# Designing a minibinder against a DUF2199 domain-containing protein

The target is a DUF2199 domain-containing protein from Oxalobacteraceae.

Target sequence: MPELVACSVCGELHSLDEIELTFKRPDAIAALSAIDREQSCKEAEDLCAIWGEDDDSHRFFVRGVLPIKIAARSIPYNIGAWIEVSKEVFNRINELWDSDSQLHEPPFKGKLANEIPTRVGSLELKGHIQLTGPTTRPNFMSSDAESTLFADQQFGVTEHQVAEYTKSLAL

Starting minibinder: MLSAFLERDPDGNLLAVVRDARGEVVFAFEIPPDEMRDPTLEEFEDEDGELSFRLRDADGNLRFYSYQRSPSFRRR

The two are predicted to dock like this:
């Protein structure tokens, strides 16, 4: 049965572990028409690229997870999101994609490729992406100390604040 | 087959509402009023239970929302 909690602020029941906010594509790709995506992008479930006019203008993206600590729980709320990385980082991640050796790789620089609702200005926030094994998506941790997303990740959120990310109605 | 629409509830809140072929609501979420002015729903996809929405407001701003039940940390 899904876990529901009554919010002390709004009184609504919230499911913290059933519905996740996620993003199917980087915002830059989602903004394109279907024809433009077919012509200008290579899309896979976890790895994407936008082709530019020359080799120096290509953009590369890796699907990741933004863990948000919850003060009352030991398991974070995970937001599925895309991270833009350099060509060199993308190639390295692709090399390691199916290998257990990725667990020893230090974090890579990246920036958030989706705008997170209720955290306006989160698109392009800098951070680091950490590979977590060949069956899981990498973790992204914001490094911009002035952002609310950074504060949420470092200090955690209340259950009410987590419910604001989903804003879903019960099925 | 699922379909999605923008609807207002009795309190005036704007919702994105997903209905099945029988018209029953199977998912919905509120669009915060300070995020978008007079939005339209340009695109809805249901791909293996990942529900994705493309919204555009009167100012041309785009927002992309997806929701799923399965854990996002696992790869296929």
């Amino acid at each position: 049965m899904p876990e529901l909690v009554a919010c002390s602020v709004c009184g609504e029941l919230h499911s913290l572990d059933e519905i996740e906010l996620t993003f199917k594509r980087p915002d830059a790709i989602a903004a394109l028409s279907a024809i433009d995506r077919e012509q200008s992008c290579k899309e896979a479930e976890d790895l994407c690229a936008i082709w530019g006019e020359d080799d120096d203008s290509h953009r590369f993206f890796v699907r990741g997870v933004l863990p948000i600590k919850i003060a009352a729980r030991s398991i974070p709320y995970n937001i599925g999101a895309w991270i833009e990385v350099s060509k060199e980082v993308f190639n390295r991640i692709n090399e390691l994609w199916d290998s257990d050796s990725q667990l020893h790789e230090p974090p890579f620089k990246g920036k958030l490729a989706n705008e997170i609702p209720t955290r306006v200005g989160s698109l392009e926030l800098k951070g680091h992406i950490q590979l977590t094994g060949p069956t899981t998506r990498p973790n992204f941790m914001s490094s911009d100390a002035e952002s609310t997303l950074f504060a949420d990740q470092q200090f955690g959120v209340t259950e009410h604040q987590v419910a604001e990310y989903t804003k879903s109605l019960a099925l | 087959m699922l379909s999605a629409f923008l609807e207002r509830d009795p309190d005036g809140n704007l919702l994105a509402v997903v209905r099945d072929a029988r018209g029953e609501v199977v998912f919905a979420f509120e669009i915060p009023p300070d995020e978008m002015r007079d939005p339209t729903l340009e695109e809805f996809e249901d791909e293996d239970g990942e529900l994705s929405f493309r919204l555009r407001d009167a100012d041309g701003n785009l927002r992309f929302y997806s929701y799923q039940r399965s854990p996002s940390f696992r790869r296929r």

All structures and binding outcomes described here are computer predictions, not laboratory measurements.

## The binder's strands

The first variant makes the change E50Y in the starting design, and predicted affinity is higher. The binder's Glu50 lies on a strand against the target's Thr22 and Lys24 and forms a salt bridge with its Arg63. Tyrosine gives up that bridge but keeps the other contacts and also reaches the target's Phe23, suggesting that a broad ring suits this surface better than a charge. The variant becomes the template, the design on which further changes are made and against which they are judged.

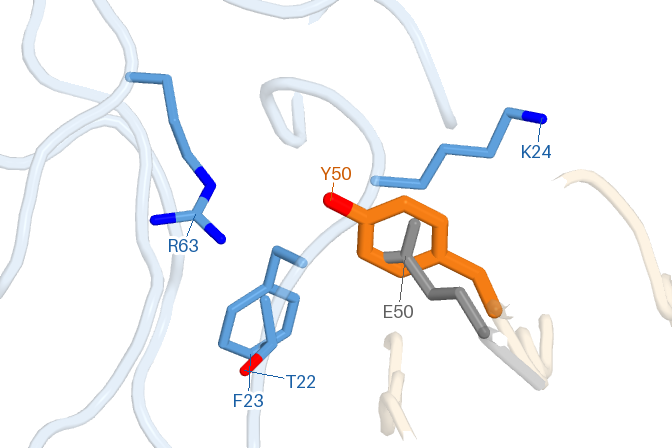
The E50Y site with target Thr22, Phe23, Lys24 and Arg63, showing the old side chain in gray, the new one in orange and target residues in blue. The close-ups each come from a single predicted structure, whose polar contacts are dashed; the description keeps to bonds found in a majority of the models.

Together, F27W, A28S and R54F are computed to be strongly unfavorable, and the complex can no longer be modelled reliably. In the template, the binder's Phe27 rests on the target's Ile19 and Ser168, its Ala28 on Leu171, and its Arg54 hydrogen-bonds to the backbone of Ala30 and Ala31. Phenylalanine cannot replace those bonds and tryptophan may be too bulky, but the effects cannot be separated.

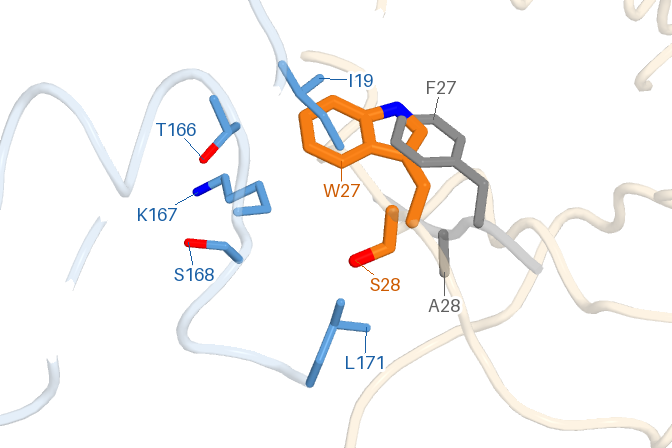
F27W and A28S with target Ile19, Lys167, Ser168 and Leu171.

With F64N and R76V, predicted affinity is far lower, and no dependable binding arrangement emerges. The template's Phe64 covers the target's helical Asp27, Ala30 and Ala31, whereas its terminal Arg76 only grazes the target's Glu45. Replacing the ring with a small polar amide is the likelier cause, though this pair alone cannot establish it.

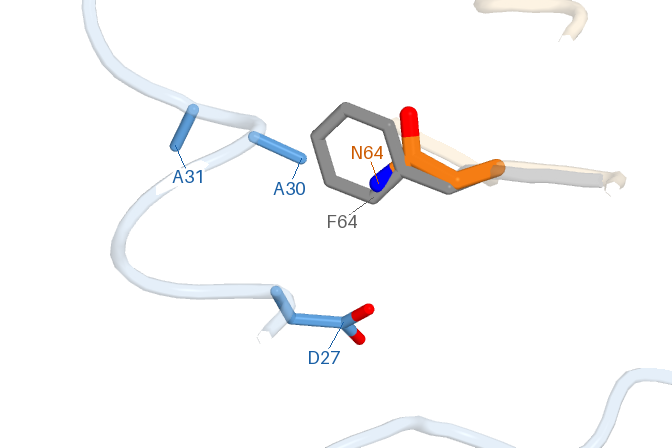
F64N beside target Asp27, Ala30 and Ala31.

## The strand edge and neighboring loops

The combination of S66E, S70M and R75H is computed to be highly unfavorable, leaving the binder's placement uncertain. The template's Ser66 pairs with the backbone of the target's Thr22, while Ser70 hardly meets the target. Its Arg75 lies along the target's Trp97 and Pro134 to Arg137, hydrogen-bonding to backbone there. Histidine may be too short for this role, and glutamate may crowd the strand pairing.

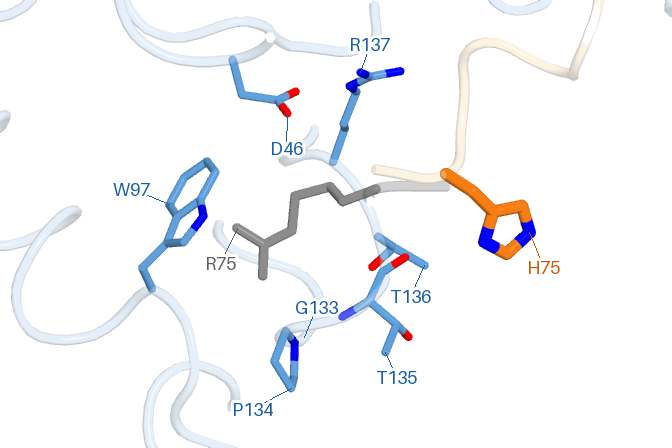
R75H laid onto the template's pose, with target Trp97 and Gly133 to Arg137.

Y67F with R69E leaves predicted affinity about the same, so the template stays. Phenylalanine at binder position 67 still contacts the target's Ile19 and Leu21, but loses Tyr67's contacts with Glu20 and Thr166, including a hydrogen bond to the latter's backbone. Glu69 settles against the target's Ile19, which Arg69 only brushes. The hydroxyl appears dispensable, unless the second change compensates for it.

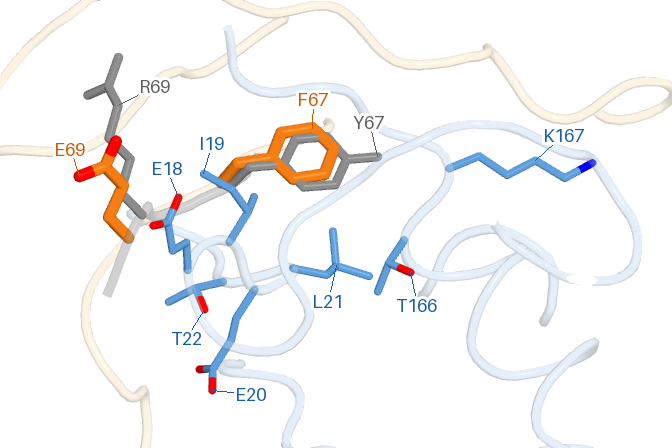
Y67F and R69E with target Ile19, Glu20, Leu21 and Thr166.

For E35D, the computed effect is essentially neutral, and the change is not kept. The binder's loop residue Glu35 touches the target's Thr118 and forms a salt bridge with its Lys167. The shorter aspartate instead contacts Pro117 and hydrogen-bonds to the Thr118 backbone, while the binder's Glu30 takes over the bridge. This exchange may explain the even result.

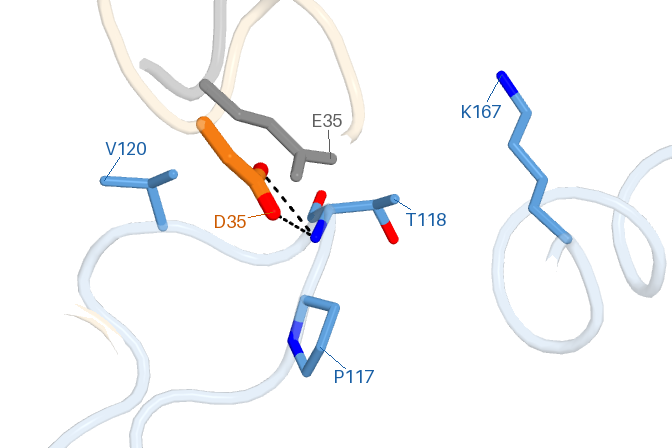
E35D near target Pro117, Thr118 and Lys167.

Predicted affinity is much lower when E30Y, P71R and S72E are combined, and the model finds no trustworthy complex. The template's Glu30 and Pro71 lie at the margins of the interface, but the backbone of its Ser72 hydrogen-bonds to the target's Glu20 and Arg137. A glutamate there could be repelled by Glu20, and removing the proline could loosen the binder's C-terminal tail.

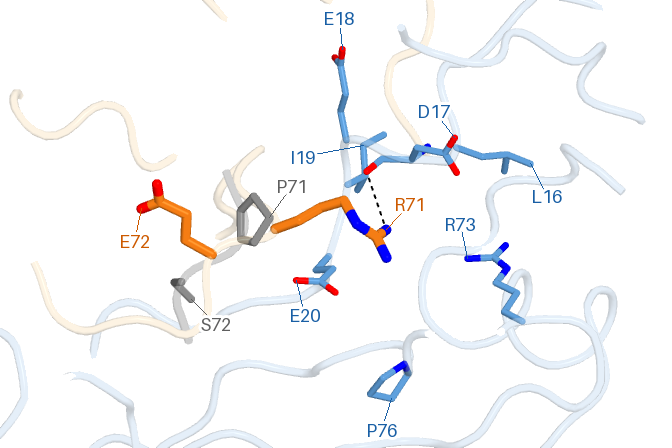
P71R and S72E with target Asp17, Glu18, Ile19 and Glu20.

The pair F27L and Q68S is computed to be favorable. The binder's Leu27 only skims the target's Ile19 and Leu169, giving less contact than phenylalanine did. Ser68, like the glutamine before it, pairs with the backbone of the target's Glu20 and touches Thr22. Nearby, the binder's Tyr50 gains a hydrogen bond to the target's Arg63, and its Ser72 gains one to Thr22. The smaller Ser68 may make room for these, although neither change is tested alone. Both enter the template.

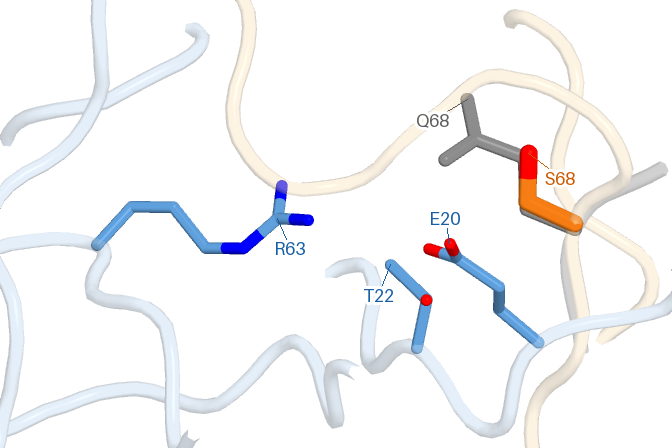
Q68S beside target Glu20, Thr22 and Arg63.

## The surfaces around target Ala30 and Lys167

V25I, D48Y and F64H together give a far lower predicted affinity, with no reliably placed binder. The template's Val25 touches the target's Leu171, and its Asp48 forms a salt bridge with Lys24, which tyrosine cannot do. Histidine at position 64 offers a smaller, more polar ring to the target's Ala30 and Ala31. Any of these could contribute.

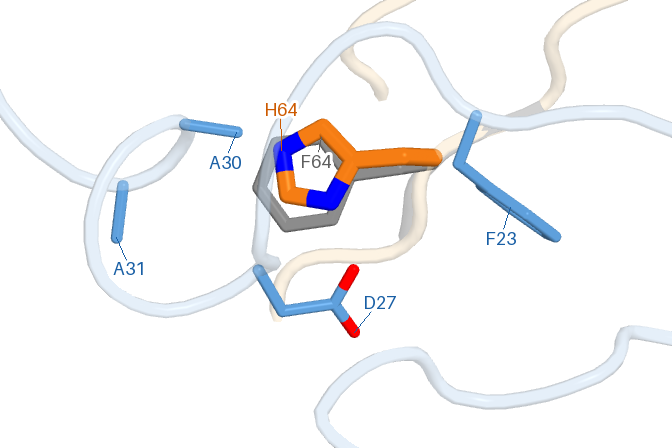
F64H with target Phe23, Asp27, Ala30 and Ala31.

On its own, E30R makes no appreciable difference to predicted affinity and is set aside. Glutamate and arginine at this binder strand position both make only glancing contact with the target's Lys167, which probably explains why reversing the charge is tolerated.

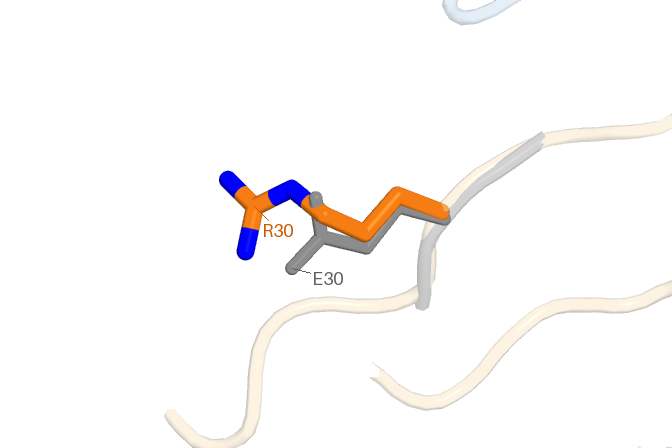
E30R, with no target residue close enough to be drawn.

The single change F64I is computed to be unfavorable. The binder's Ile64 keeps contact with the target's Ala30 and adds Phe23, but no longer reaches Asp27 or Ala31. Hydrophobicity alone therefore seems insufficient. A large, flat, nonpolar ring appears to cover this helical patch best, which also fits the variants containing asparagine and histidine.

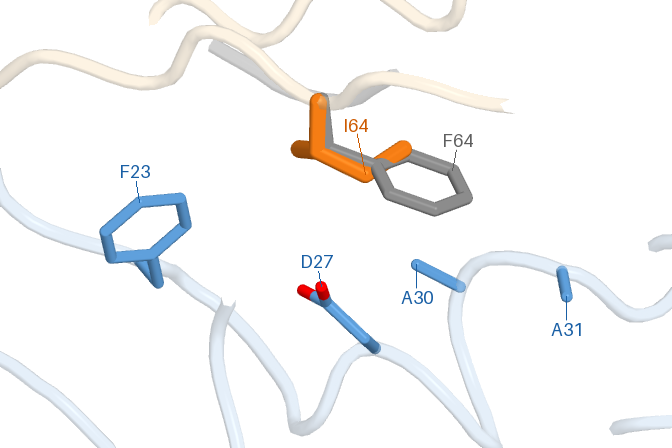
F64I against target Phe23, Asp27, Ala30 and Ala31.

## The C-terminal tail and its surroundings

With S68E and F73R, predicted affinity is much lower. The binder's Glu68 gains a salt bridge with the target's Arg63 but loses backbone pairing with Glu20. Its Arg73 contacts the target's Val65, without Phe73's contact with Thr136 or its backbone bond to Arg137. The new bridge apparently cannot make up for these lost anchors, though either change might have displaced them.

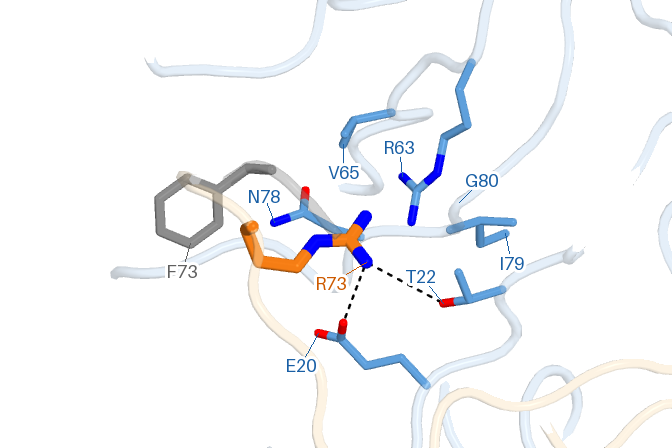
F73R with target Glu20, Thr22, Arg63, Val65 and Asn78.

A variant carrying Y65R, S66N and F73L is computed to be very unfavorable and yields no credible bound structure. The template's Tyr65 lies against the target's Pro117 and Lys167, where arginine could meet charge repulsion. Asparagine may disturb the binder's pairing with the target's Thr22, and leucine removes the ring beside Thr136. Their individual shares are unknown.

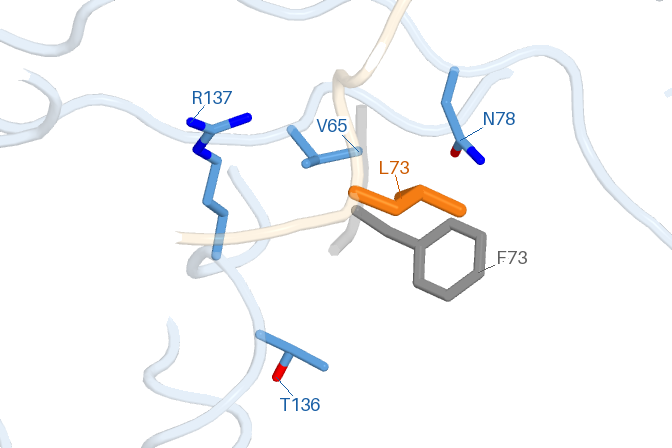
F73L with target Val65, Asn78, Thr136 and Arg137.

S72V alone makes predicted affinity far lower. The binder's Val72 retains the backbone hydrogen bonds to the target's Glu20 and Arg137 and even adds contacts with Val65, Asn78 and Gly80. However, it cannot form the serine hydroxyl's bonds to Glu20 and Thr22. This site seems to need a small hydrogen-bond donor more than extra nonpolar bulk.

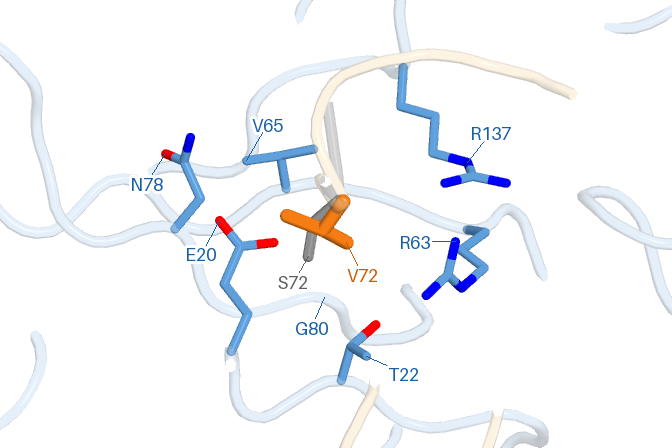
S72V among target Glu20, Thr22, Val65, Asn78, Gly80 and Arg137.

Combining L27F, E30R and F73R gives a higher predicted affinity. The binder's restored Phe27 again rests on the target's Ile19 and Ser168, and its Arg30 pairs with the backbone of Lys167. Arg73 now preserves phenylalanine's contact with Thr136 and backbone pairing with Arg137, while adding contact with Val65 and hydrogen bonds to Asn139 and the Arg137 backbone. No single change can be credited, but the earlier loss with F73R evidently depended on context, plausibly on Glu68. All three changes are carried into the template.

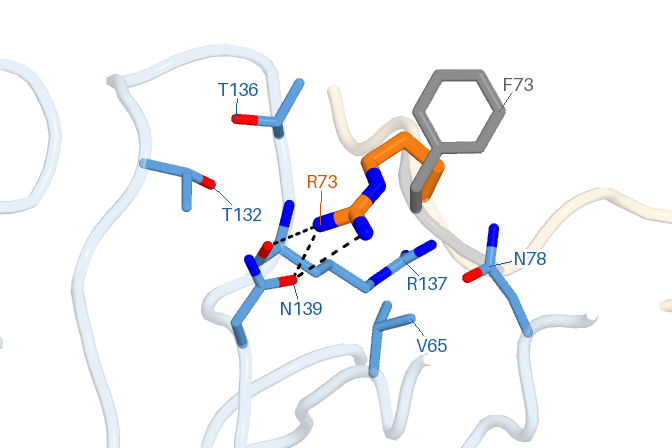
F73R with target Val65, Thr136, Arg137 and Asn139.

S68E paired with S72V is computed to be strongly unfavorable. The binder's Glu68 forms salt bridges with the target's Arg63 and Arg137, yet backbone pairing with Glu20 is again lost. Val72 once more lacks serine's side-chain bonds to the target's Glu20 and Thr22. Since valine was already costly alone, the glutamate's share is unclear, but its bridges do not rescue the variant.

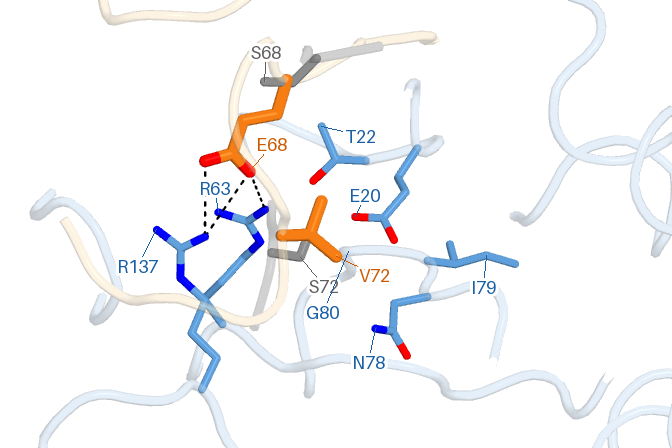
S68E and S72V with target Glu20, Thr22, Arg63, Asn78 and Arg137.

Predicted affinity is roughly unchanged by L2I, E45L and R74F, and none is retained. Binder position 2 has no stable target contact with either residue. Its Leu45 forfeits salt bridges with the target's Lys24 and Arg25, while its Glu47 switches from Lys24 to Arg25. Phe74 keeps the backbone hydrogen bond to the target's Arg137 and adds contact with Thr136. These changes may each matter little, or may cancel.

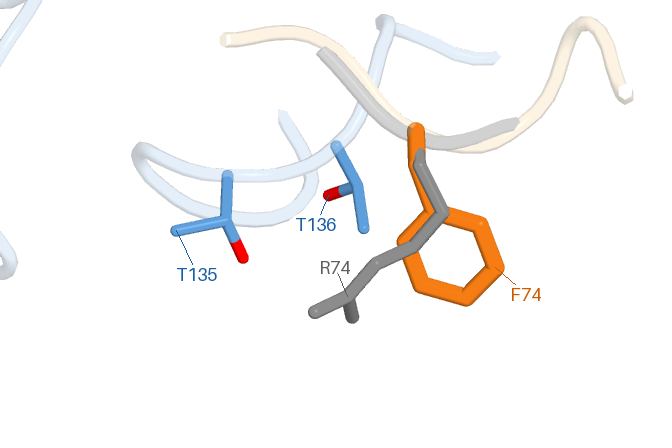
R74F beside target Thr135 and Thr136.

For E47D with S72V, predicted affinity is lower. The binder's Asp47 keeps the salt bridge with the target's Lys24, but neighboring Asp48 loses its own and approaches the like-charged Glu45 of the target. Val72 again trades hydrogen bonds to the target's Glu20 and Thr22 for added surface contact, a likely source of the loss. The contacts do not explain why the penalty is milder than in the other valine variants.

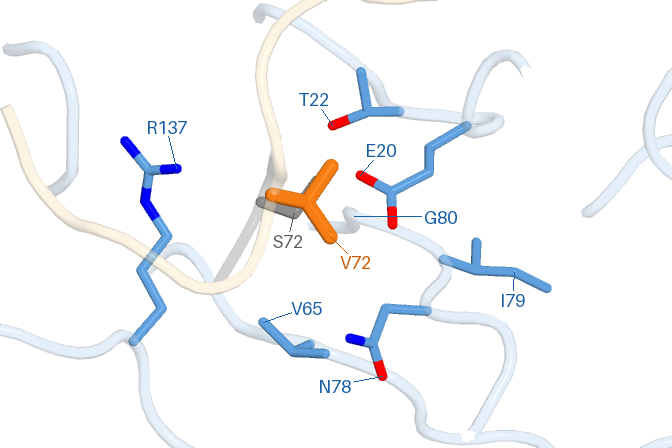
S72V with target Glu20, Thr22, Val65, Asn78 and Gly80.

## What the target wants from a binder

The best design is the template established by L27F, E30R and F73R. It differs from the start by E30R, E50Y, Q68S and F73R, with a far higher predicted affinity and a confidently modelled interface.

Final minibinder: MLSAFLERDPDGNLLAVVRDARGEVVFAFRIPPDEMRDPTLEEFEDEDGYLSFRLRDADGNLRFYSYSRSPSRRRR

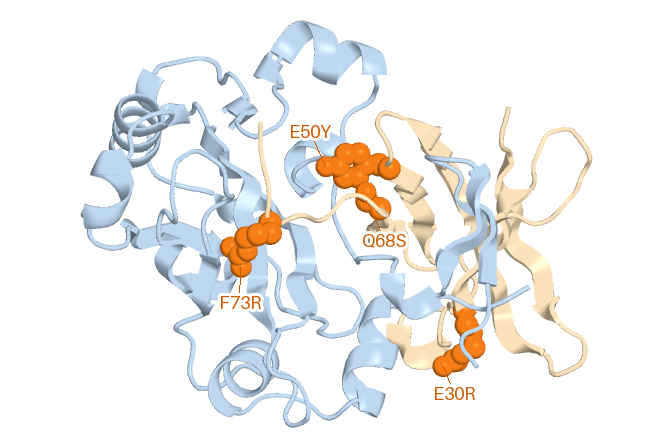
The whole final complex, with the target in pale blue, the binder in pale orange and side chains that differ from the start as orange spheres.

The predictions favor a binder that pairs its backbone with the target at Glu20 and Thr22, at Thr135 and Arg137, and at Lys167 and Leu169. Single changes give the clearest side-chain preferences. Binder position 50 favors tyrosine over the target's Thr22 to Lys24, position 64 favors phenylalanine over Asp27, Ala30 and Ala31, and position 72 favors serine, whose hydroxyl bonds to Glu20 and Thr22.

Combined changes support, less directly, small serines at binder positions 66 and 68, an arginine at 73 that reaches the target's Asn139, and a long arginine at 75 beside its Trp97. The binder's Phe27, Tyr65 and Tyr67 provide further aromatic contact, and its acidic residues face the target's Lys24 and Arg25. Positions 30 and 35 tolerate the single changes tried.

The predictions argue against shrinking the ring at binder position 64, replacing the hydroxyl at 72 with nonpolar bulk, or gaining salt bridges at 68 at the cost of backbone pairing.